# Reading a nanobody's interface with a thioesterase domain

The starting design is a nanobody set against a helix and several loops of its target, a thioesterase domain-containing protein. All structures and binding outcomes here come from computation, not measurement.

Target sequence: MSPSETAPPDPAALLAAMPFAARLGVELHEAAPDRTVGSLPWSPEACTAGGVLHGGALMALADSVGAVCAYLNLPQGARTSTVESKTNFLRPVTSGRVHATARPLHVGGTLVVVQTDLRDDKDRLVGQTTQTQIVLAARSGAAG

Starting design: EVQLVESGGGLVQAGGSLRLSCVASGISVEDLIVAWYRQPPGNERDWVATIGVGYSKYADSVKGRFTVSRDNAKNTLYLQMNSLEPEDTATYYCWDFYNKIWGQGTLVTVSS

Folding the sequences together gives this model.
């Protein structure tokens, strides 16, 4: 069996499978079961009225990077959906990029819990997301 | 025993067209996310295109020339390749995001 037959696709292919994240401008930099890294630029279009990066944009970044982390921890054929996501917003972002690092807190047969740290270009914690992903059993059946 | 089998590769002259098939067994293609990759001789696999439900995405190098599609009745994904160039020479693979499996590949050779 070739080693590449079970390897995850590169980050570009994973982003291509998430059309909303791609449209928002999320970039993926690393994608592994124990660590997934992405980022999102500050832009005037992604801000609150006061020029601060919108909390919803931070949530979308964390949701996307966290979902990839969860996906990489799923059994073969399984799918996942987000059950709950909570973000604490700790510091405003007014320029540069936000960097998301997701890691699993729990990987079980029914649930995967992922924690994502959000940091600015000075490596300051600007937010933190914990999200619960349900594991949906592999679909059986074949066209055949 | 979920399997993907690519076919349709062969020798084609530059400027020509070719349609690759990715036939699934043991799983329905209806709502799969499937990516096409290619591996040029002596190089790593490069992402080519992805088809999901209601959307598709393409690498810049193939945009406008390649099209992905899904035929649920035949349980098959297609990669239509037009305006082929020698740089498109590679073994082409399909990959299923949910089962995390590759097909065995089909060789496309584009001659000058």
């Amino acid at each position: 069996m070739s080693p590449s037959e079970t390897a995850p696709p590169d980050p570009a292919a994973l982003l291509a499978a998430m059309p909303f994240a791609a449209r928002l401008g999320v970039e993926l930099h690393e994608a592994a079961p124990d660590r997934t890294v992405g980022s999102l630029p500050w832009s005037p279009e992604a801000c609150t009225a006061g020029g601060v990066l919108h909390g919803g944009a931070l949530m979308a970044l964390a949701d996307s990077v966290g979902a990839v982390c969860a996906y990489l921890n799923l059994p073969q054929g399984a799918r996942t959906s987000t059950v709950e996501s909570k973000t604490n917003f700790l510091r405003p972002v007014t320029s540069g990029r936000v960097h998301a690092t997701a890691r699993p807190l729990h990987v079980g047969g029914t649930l995967v819990v992922v924690q994502t740290d959000l940091r600015d270009d000075k490596d300051r914690l600007v937010g933190q997301t914990t999200q619960t992903q349900i594991v949906l059993a592999a679909r059986s059946g074949a066209a055949g | 025993e979920v399997q993907l089998v690519e076919s349709g590769g062969g020798l084609v002259q530059a400027g020509g067209s070719l349609r690759l098939s990715c036939v699934a067994s043991g799983i329905s293609v209806e709502d799969l996310i499937v990516a096409w990759y290619r591996q040029p001789p002596g190089n790593e696999r490069d992402w080519v295109a992805t088809i999901g439900v209601g959307y598709s995405k393409y690498a810049d190098s193939v945009k406008g020339r390649f099209t992905v599609s899904r035929d649920n009745a035949k349980n098959t994904l297609y990669l239509q390749m037009n305006s082929l160039e020698p740089e498109d020479t590679a073994t082409y693979y399909c990959w299923d995001f949910y089962n995390k499996i590759w097909g065995q590949g089909t060789l496309v050779t584009v001659s000058s």

Residues are numbered sequentially along each chain, without an antibody numbering scheme. Of the binder's three recognition loops, CDR1 lies by the target's C-terminal tail, where binder D31 forms salt bridges with target R79 and R139. CDR2 and the framework cover the target's alanine-rich helix around A13, A16 and A17. CDR3 reaches target Y71 and the loop that follows it.

Each design mutates the best design so far, initially the starting one, and is compared with it.

## CDR1 and the target's tail

Q: Would you expect S28L, D31E and K57I together to help this binder engage the target?

A: No, they are predicted to hinder engagement. In CDR1, L28 finds no steady contact, and the longer E31 keeps the salt bridge to target R139 but loses R79. In CDR2, I57 rests on target A16 as lysine did. The lost bridge may matter, but the three effects cannot be separated.

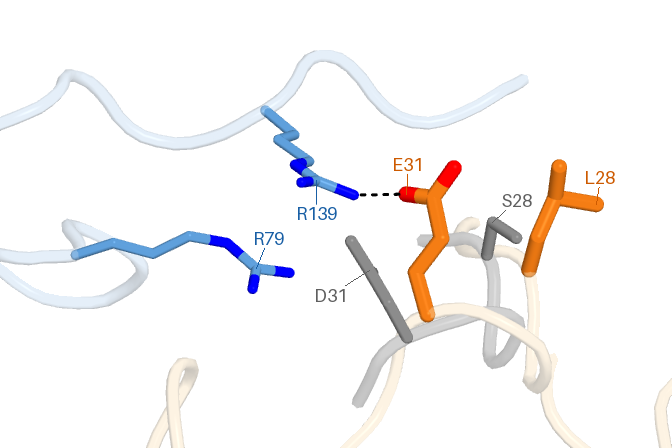
D31E and S28L near target R79 and R139, with old side chains gray, new ones orange and target residues blue. Throughout, dashed lines are the polar contacts of just the one model drawn; some don't hold up in repeat predictions, and the text doesn't count them.

Q: Is binding diminished with S28Y alone?

A: No, predicted binding is about the same. Serine only grazes target G141, whereas tyrosine lies along G141, A142 and A143 and hydrogen-bonds to the A142 backbone. Contacts with a probably flexible tail may be worth little.

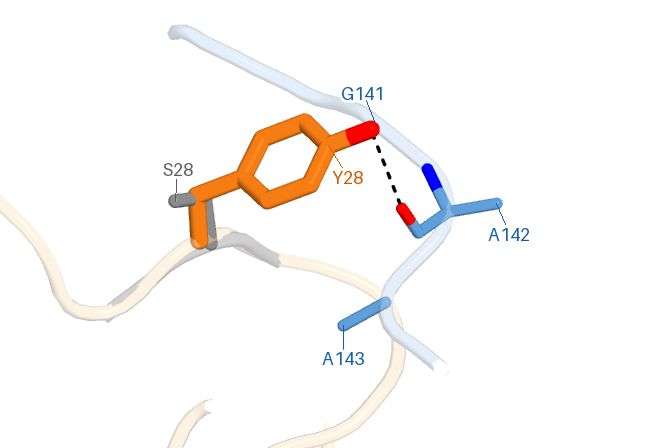
S28Y beside target G141, A142 and A143.

Q: Which way does binding move with G26F, L32K and I33L, all in CDR1?

A: Sharply downward, in the prediction. F26 only brushes the target's tail, and L33 keeps isoleucine's contact with target A17. K32 replaces a neutral leucine with a positive charge near target R79, so repulsion is a plausible, though unisolated, cause.

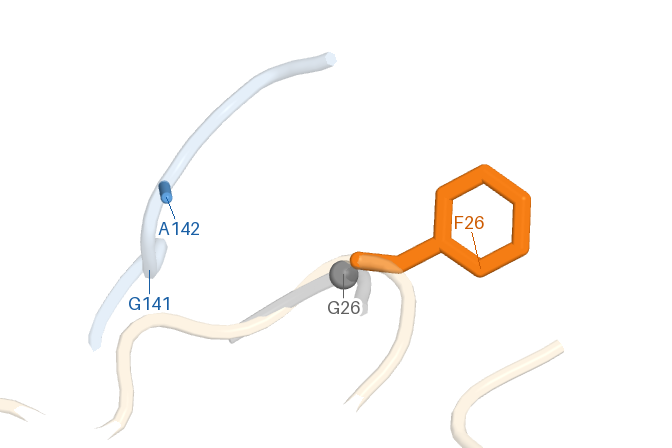
G26F near target G141 and A142.

## Aromatic side chains and loop backbones

Q: Should D31Q, Y55F and W95F together help engagement?

A: No, they are predicted to hinder it severely, leaving no reliable pose. They remove the charge that pairs with target R79 and R139, the CDR2 hydroxyl beside target A17, and part of the CDR3 ring covering target P9. Any of these could contribute.

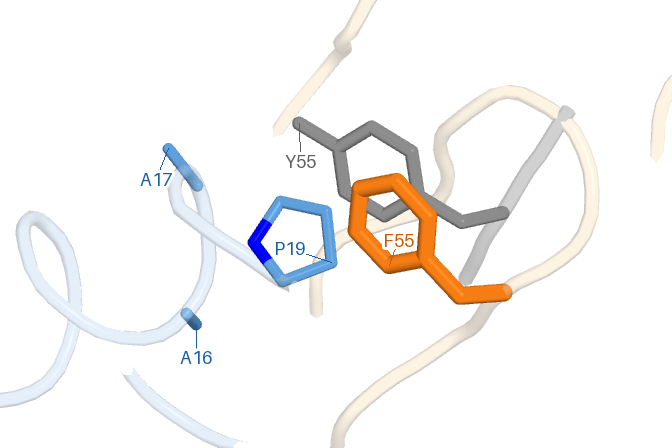
Y55F with target A16, A17 and P19.

Q: Is binding diminished when CDR3 carries Y98Q, N99Y and K100Y?

A: Yes, predicted binding is greatly diminished, and the binder cannot be placed with confidence. The original residues hydrogen-bond to target Y71, L74, Q76 and G77, and binder Y98 leans on target R79. Replacing all three may disturb the loop shape supporting those bonds.

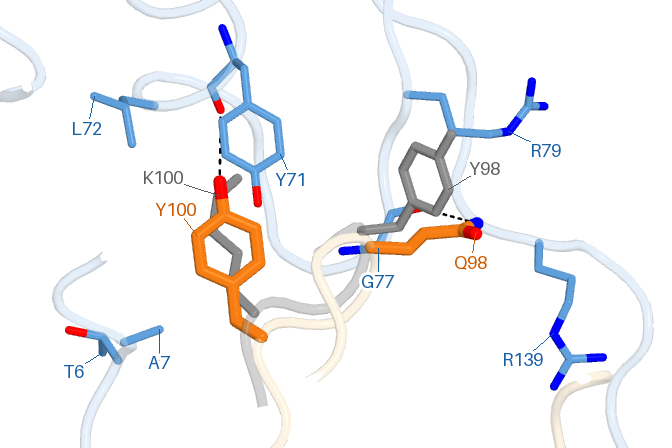
K100Y and Y98Q among target residues including Y71, G77 and R79.

Q: In which direction does Y55F alone change binding?

A: In neither, according to the prediction. Phenylalanine loses the hydrogen bond to the target's A17 backbone but still covers A17 and P19. The hydroxyl seems dispensable, so its loss alone does not explain the earlier triple mutant.

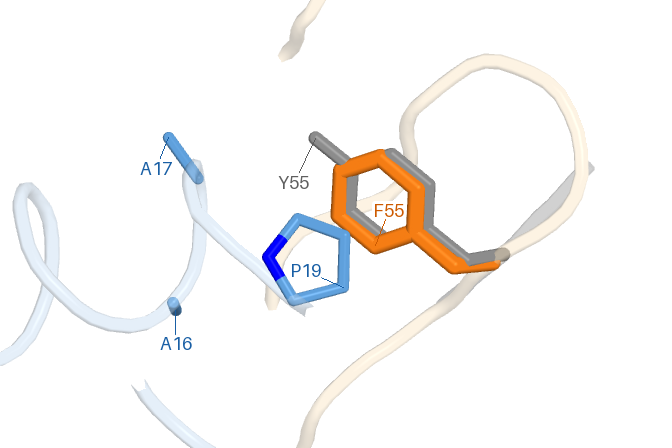
Y55F against target A16, A17 and P19.

Q: Would you expect G26L in CDR1 to help?

A: No, modelled engagement seems unaffected. Glycine's faint contact with target G141 becomes a hydrogen bond between backbones, while the leucine side chain finds nothing to pack against. The starting design remains the best so far.

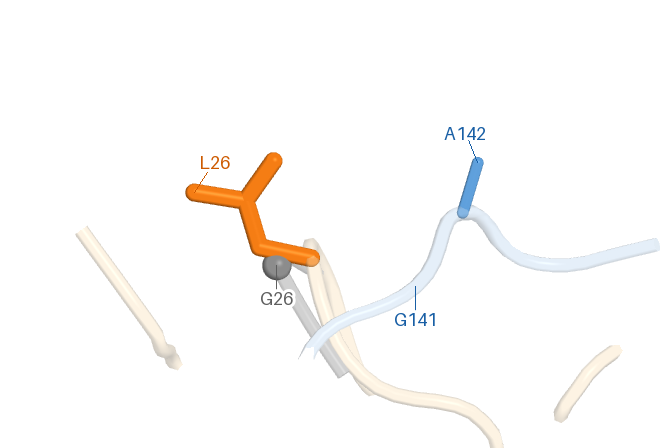
G26L beside target G141 and A142.

## The helix face and its surroundings

Q: Is binding diminished by K57M in CDR2?

A: No, it is predicted to be enhanced, and this becomes the best design so far. Lysine touches only target A16, while methionine also reaches P19 and A22. Framework residues Y37 and W47 gain packing on target D10 and A12, respectively. A flexible, uncharged side chain probably suits this nonpolar patch.

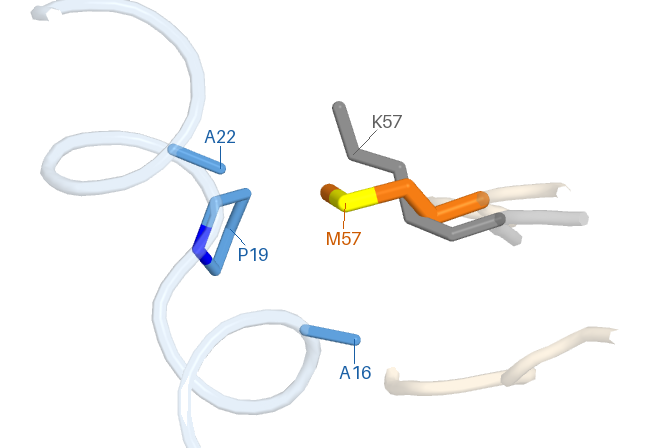
K57M against target A16, P19 and A22.

Q: Which way does binding go with S28G and D31Y in CDR1, plus I101P in CDR3?

A: Steeply downward, as modelled. Y31 gives up the salt bridges to target R79 and R139, G28 has no lasting contact, and P101 just skims target E5 and Q76. Losing the charge and constraining CDR3 with proline are both possible causes.

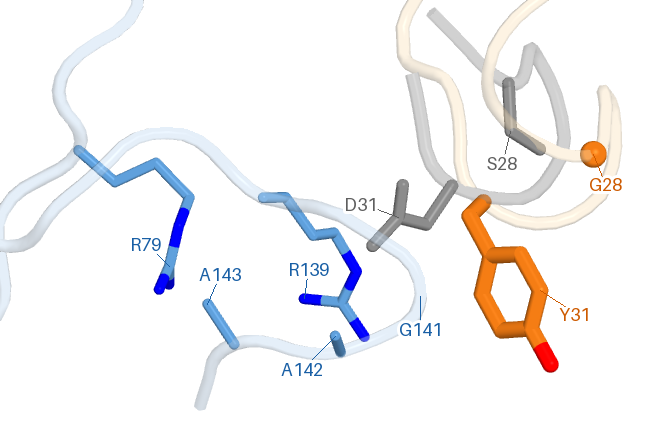
D31Y and S28G near target R79, R139 and G141 to A143.

Q: Should M57E help the binder engage?

A: No, it is expected to hinder engagement. Glutamate hardly reaches target A16 and P19 and loses A22, and the framework packing gained with methionine disappears. Methionine outperforms both lysine and glutamate, suggesting that this patch disfavors either charge.

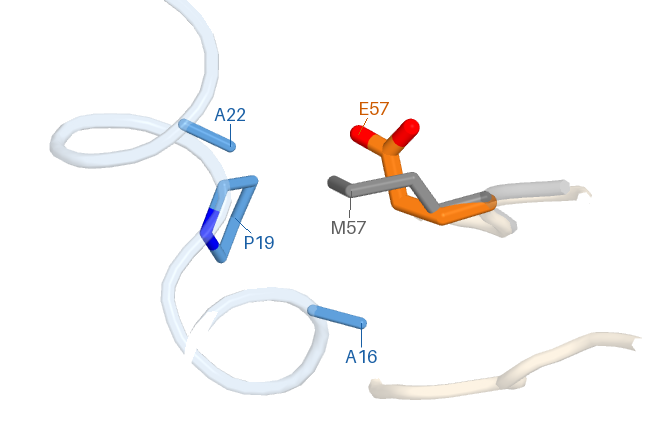
M57E near target A16, P19 and A22.

Q: Is binding diminished by W95I in CDR3?

A: No, it is computed to be about level. The smaller side chain leaves target P9 and the pose shifts. Binder Y98 gains contact with target Y71, while binder D31 loses its bridge to target R79, among other losses. Neither the tryptophan nor that bridge appears indispensable here.

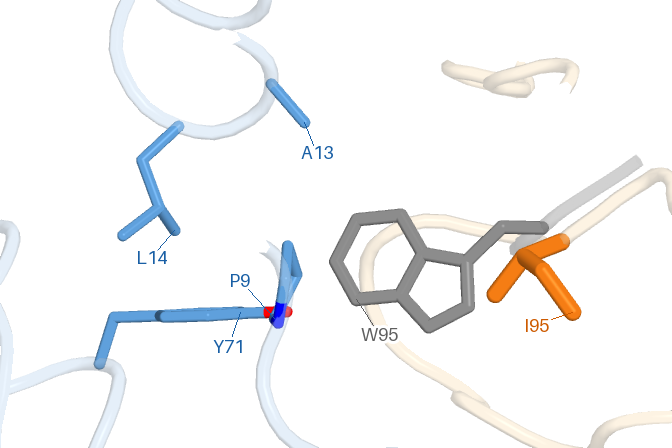
W95I with target P9, A13, L14 and Y71.

Q: In which direction does S28T move binding?

A: No real change is predicted. Threonine's extra methyl group turns a glancing contact with target A143 into packing, but added contact with the tail again brings no evident benefit.

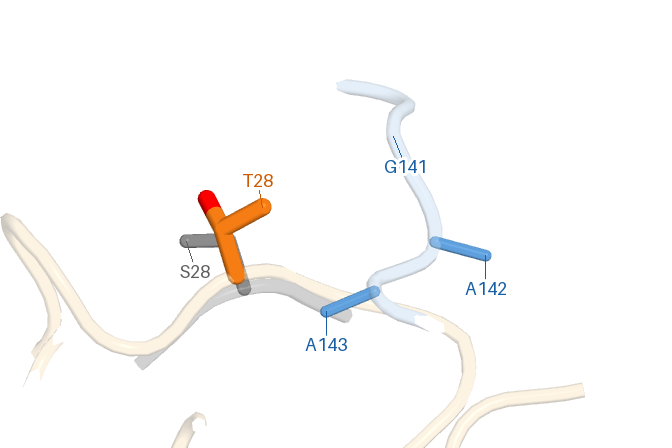
S28T beside target G141, A142 and A143.

Q: Would you expect Y55M to help?

A: No, the prediction is that it hinders engagement. Tyrosine covers target P19 and hydrogen-bonds to the A16 and A17 backbone, whereas methionine holds no stable contact. The pose shifts, bringing binder E44 near the like-charged target D10. Since phenylalanine was tolerated, the flat ring seems to be what counts. K57M is still the only mutation carried forward.

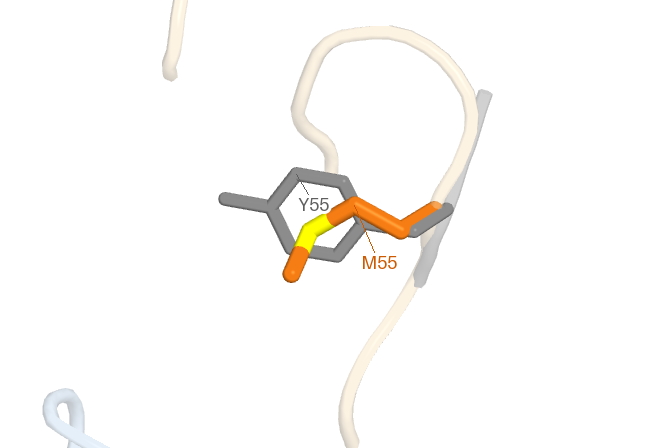
Y55M, with the old binder laid onto the new pose and no target residue close enough to draw.

## Across the three CDRs

Q: Is binding diminished when S28Y, T50V and W95I are combined?

A: No, predicted binding is enhanced, and all three carry forward. Y28 lies on target G141 and A142, while I95 only grazes target A7 and P9. In CDR2, V50 swaps a hydroxyl for a methyl and extends its contact from target A16 to A17. Binder R45 gains a salt bridge to target E5, and binder F97 reaches target P9, though M57 leaves target P19.

S28Y and W95I each made little difference alone. Valine is a plausible match for the alanines, but T50V is never tested separately, so the gain belongs to the combination.

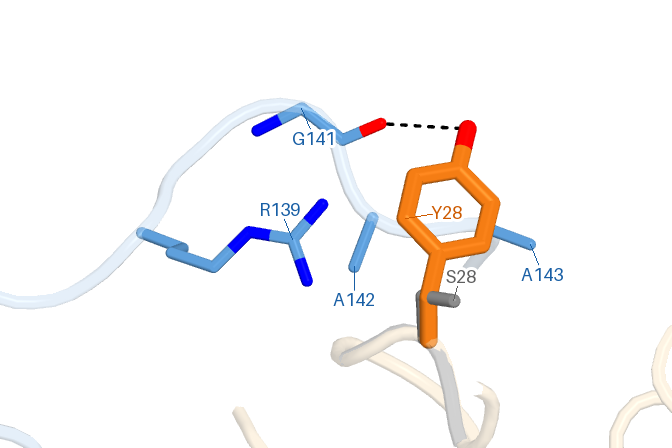
S28Y with target R139, G141, A142 and A143.

Q: Which way does E30P in CDR1 move binding?

A: Upward, in the prediction, making this the best design so far. Glutamate scarcely touches target R139, and proline makes no consistent contact, but binder Y28 moves from target A142 onto R139. Proline may help by shaping the loop, although the contacts alone do not establish why.

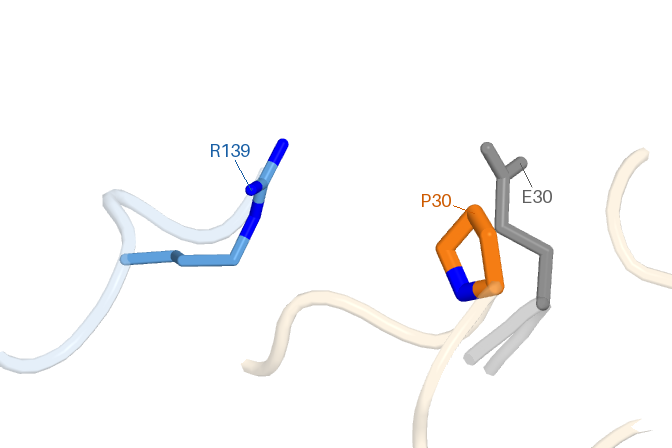
E30P near target R139.

Q: Should D31G, M57K and I95W together help engagement?

A: No, they are predicted to hinder it badly, and no dependable pose emerges. D31G removes the salt bridge to target R79, M57K returns a charge beside target A16, and I95W restores bulk near target P9. Both reverted residues supported a pose in the starting design, which casts suspicion on D31G without isolating it.

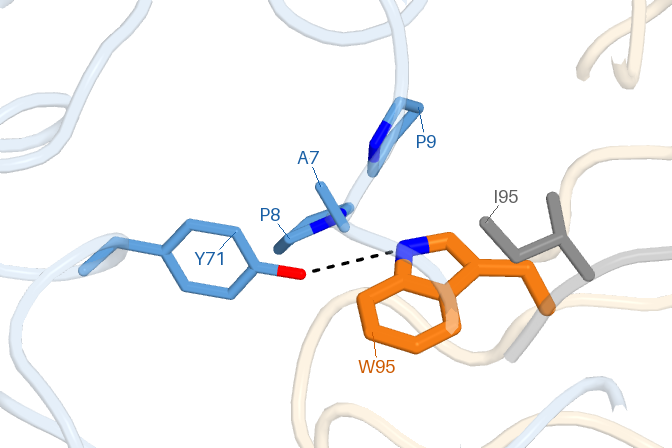
I95W near target A7, P8, P9 and Y71.

Q: Is binding diminished by Y28D, F97I and Y98F?

A: Yes, drastically in the model, which finds no convincing placement. Before mutation, Y28 packs against and hydrogen-bonds to target R139, F97 nestles among target P9, A13, L14 and A17, and Y98 lies on target G77 and R79. Losing the F97 ring could leave a nonpolar gap, but its share is unknown.

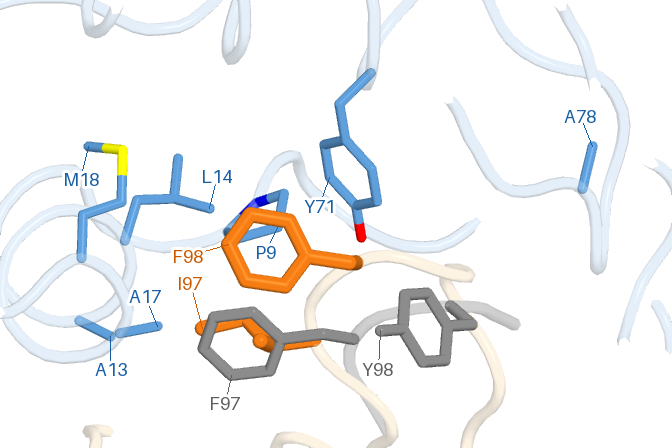
F97I and Y98F among target residues including P9, A13, L14, A17 and Y71.

Q: In which direction do G26A, D31E and Y55L take binding?

A: Far downward, as computed, with the pose left uncertain. G26 had a backbone hydrogen bond to target A142, D31 paired with target R79, and Y55 covered target A17 and P19. Losing the ring echoes Y55M, and D31E appears in another weakened design, but neither can be singled out.

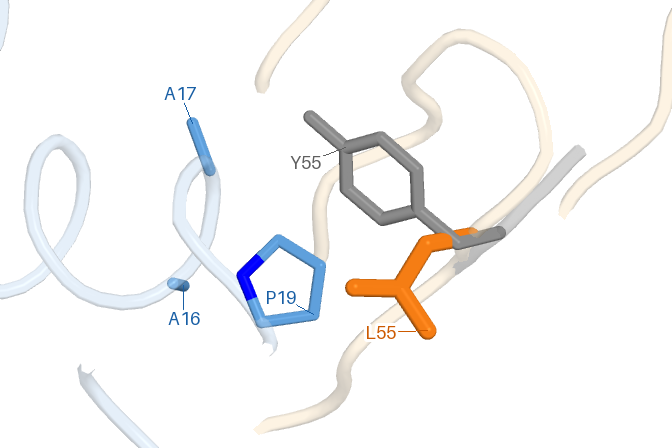
Y55L near target A16, A17 and P19, with the variant laid onto the earlier design's pose.

## What this target wants from a binder

The best design overall carries S28Y, E30P, T50V, K57M and W95I. Its interface is confidently modelled, and its predicted binding is far better than the start's.

Final design: EVQLVESGGGLVQAGGSLRLSCVASGIYVPDLIVAWYRQPPGNERDWVAVIGVGYSMYADSVKGRFTVSRDNAKNTLYLQMNSLEPEDTATYYCIDFYNKIWGQGTLVTVSS

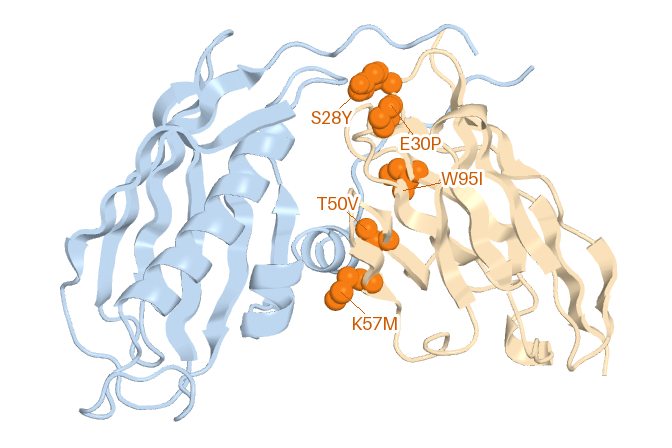
The final complex, target pale blue and binder pale orange, with side chains that differ from the start as orange spheres.

The predictions favor nonpolar cover for the target's helix: an aromatic ring at binder position 55 and methionine at 57. Binder W47, V50 and F97 complete that surface, though none is tested alone. Around it, binder Y37 hydrogen-bonds to target D10, binder R45 pairs with target E5, and binder residues 97 to 100 make backbone hydrogen bonds to the target.

Near the target's arginines, the predictions favor proline at binder position 30 and keeping aspartate at 31. Every design replacing D31 fares worse, although each carries other mutations. Binder position 95 accepts tryptophan or isoleucine, and extra tail contacts from 26 or 28 achieve little alone.

The predictions argue against a charge at binder position 57 and against losing the ring at 55. More tentatively, they discourage a positive charge near target R79 and replacing several of CDR3's contacting residues at once.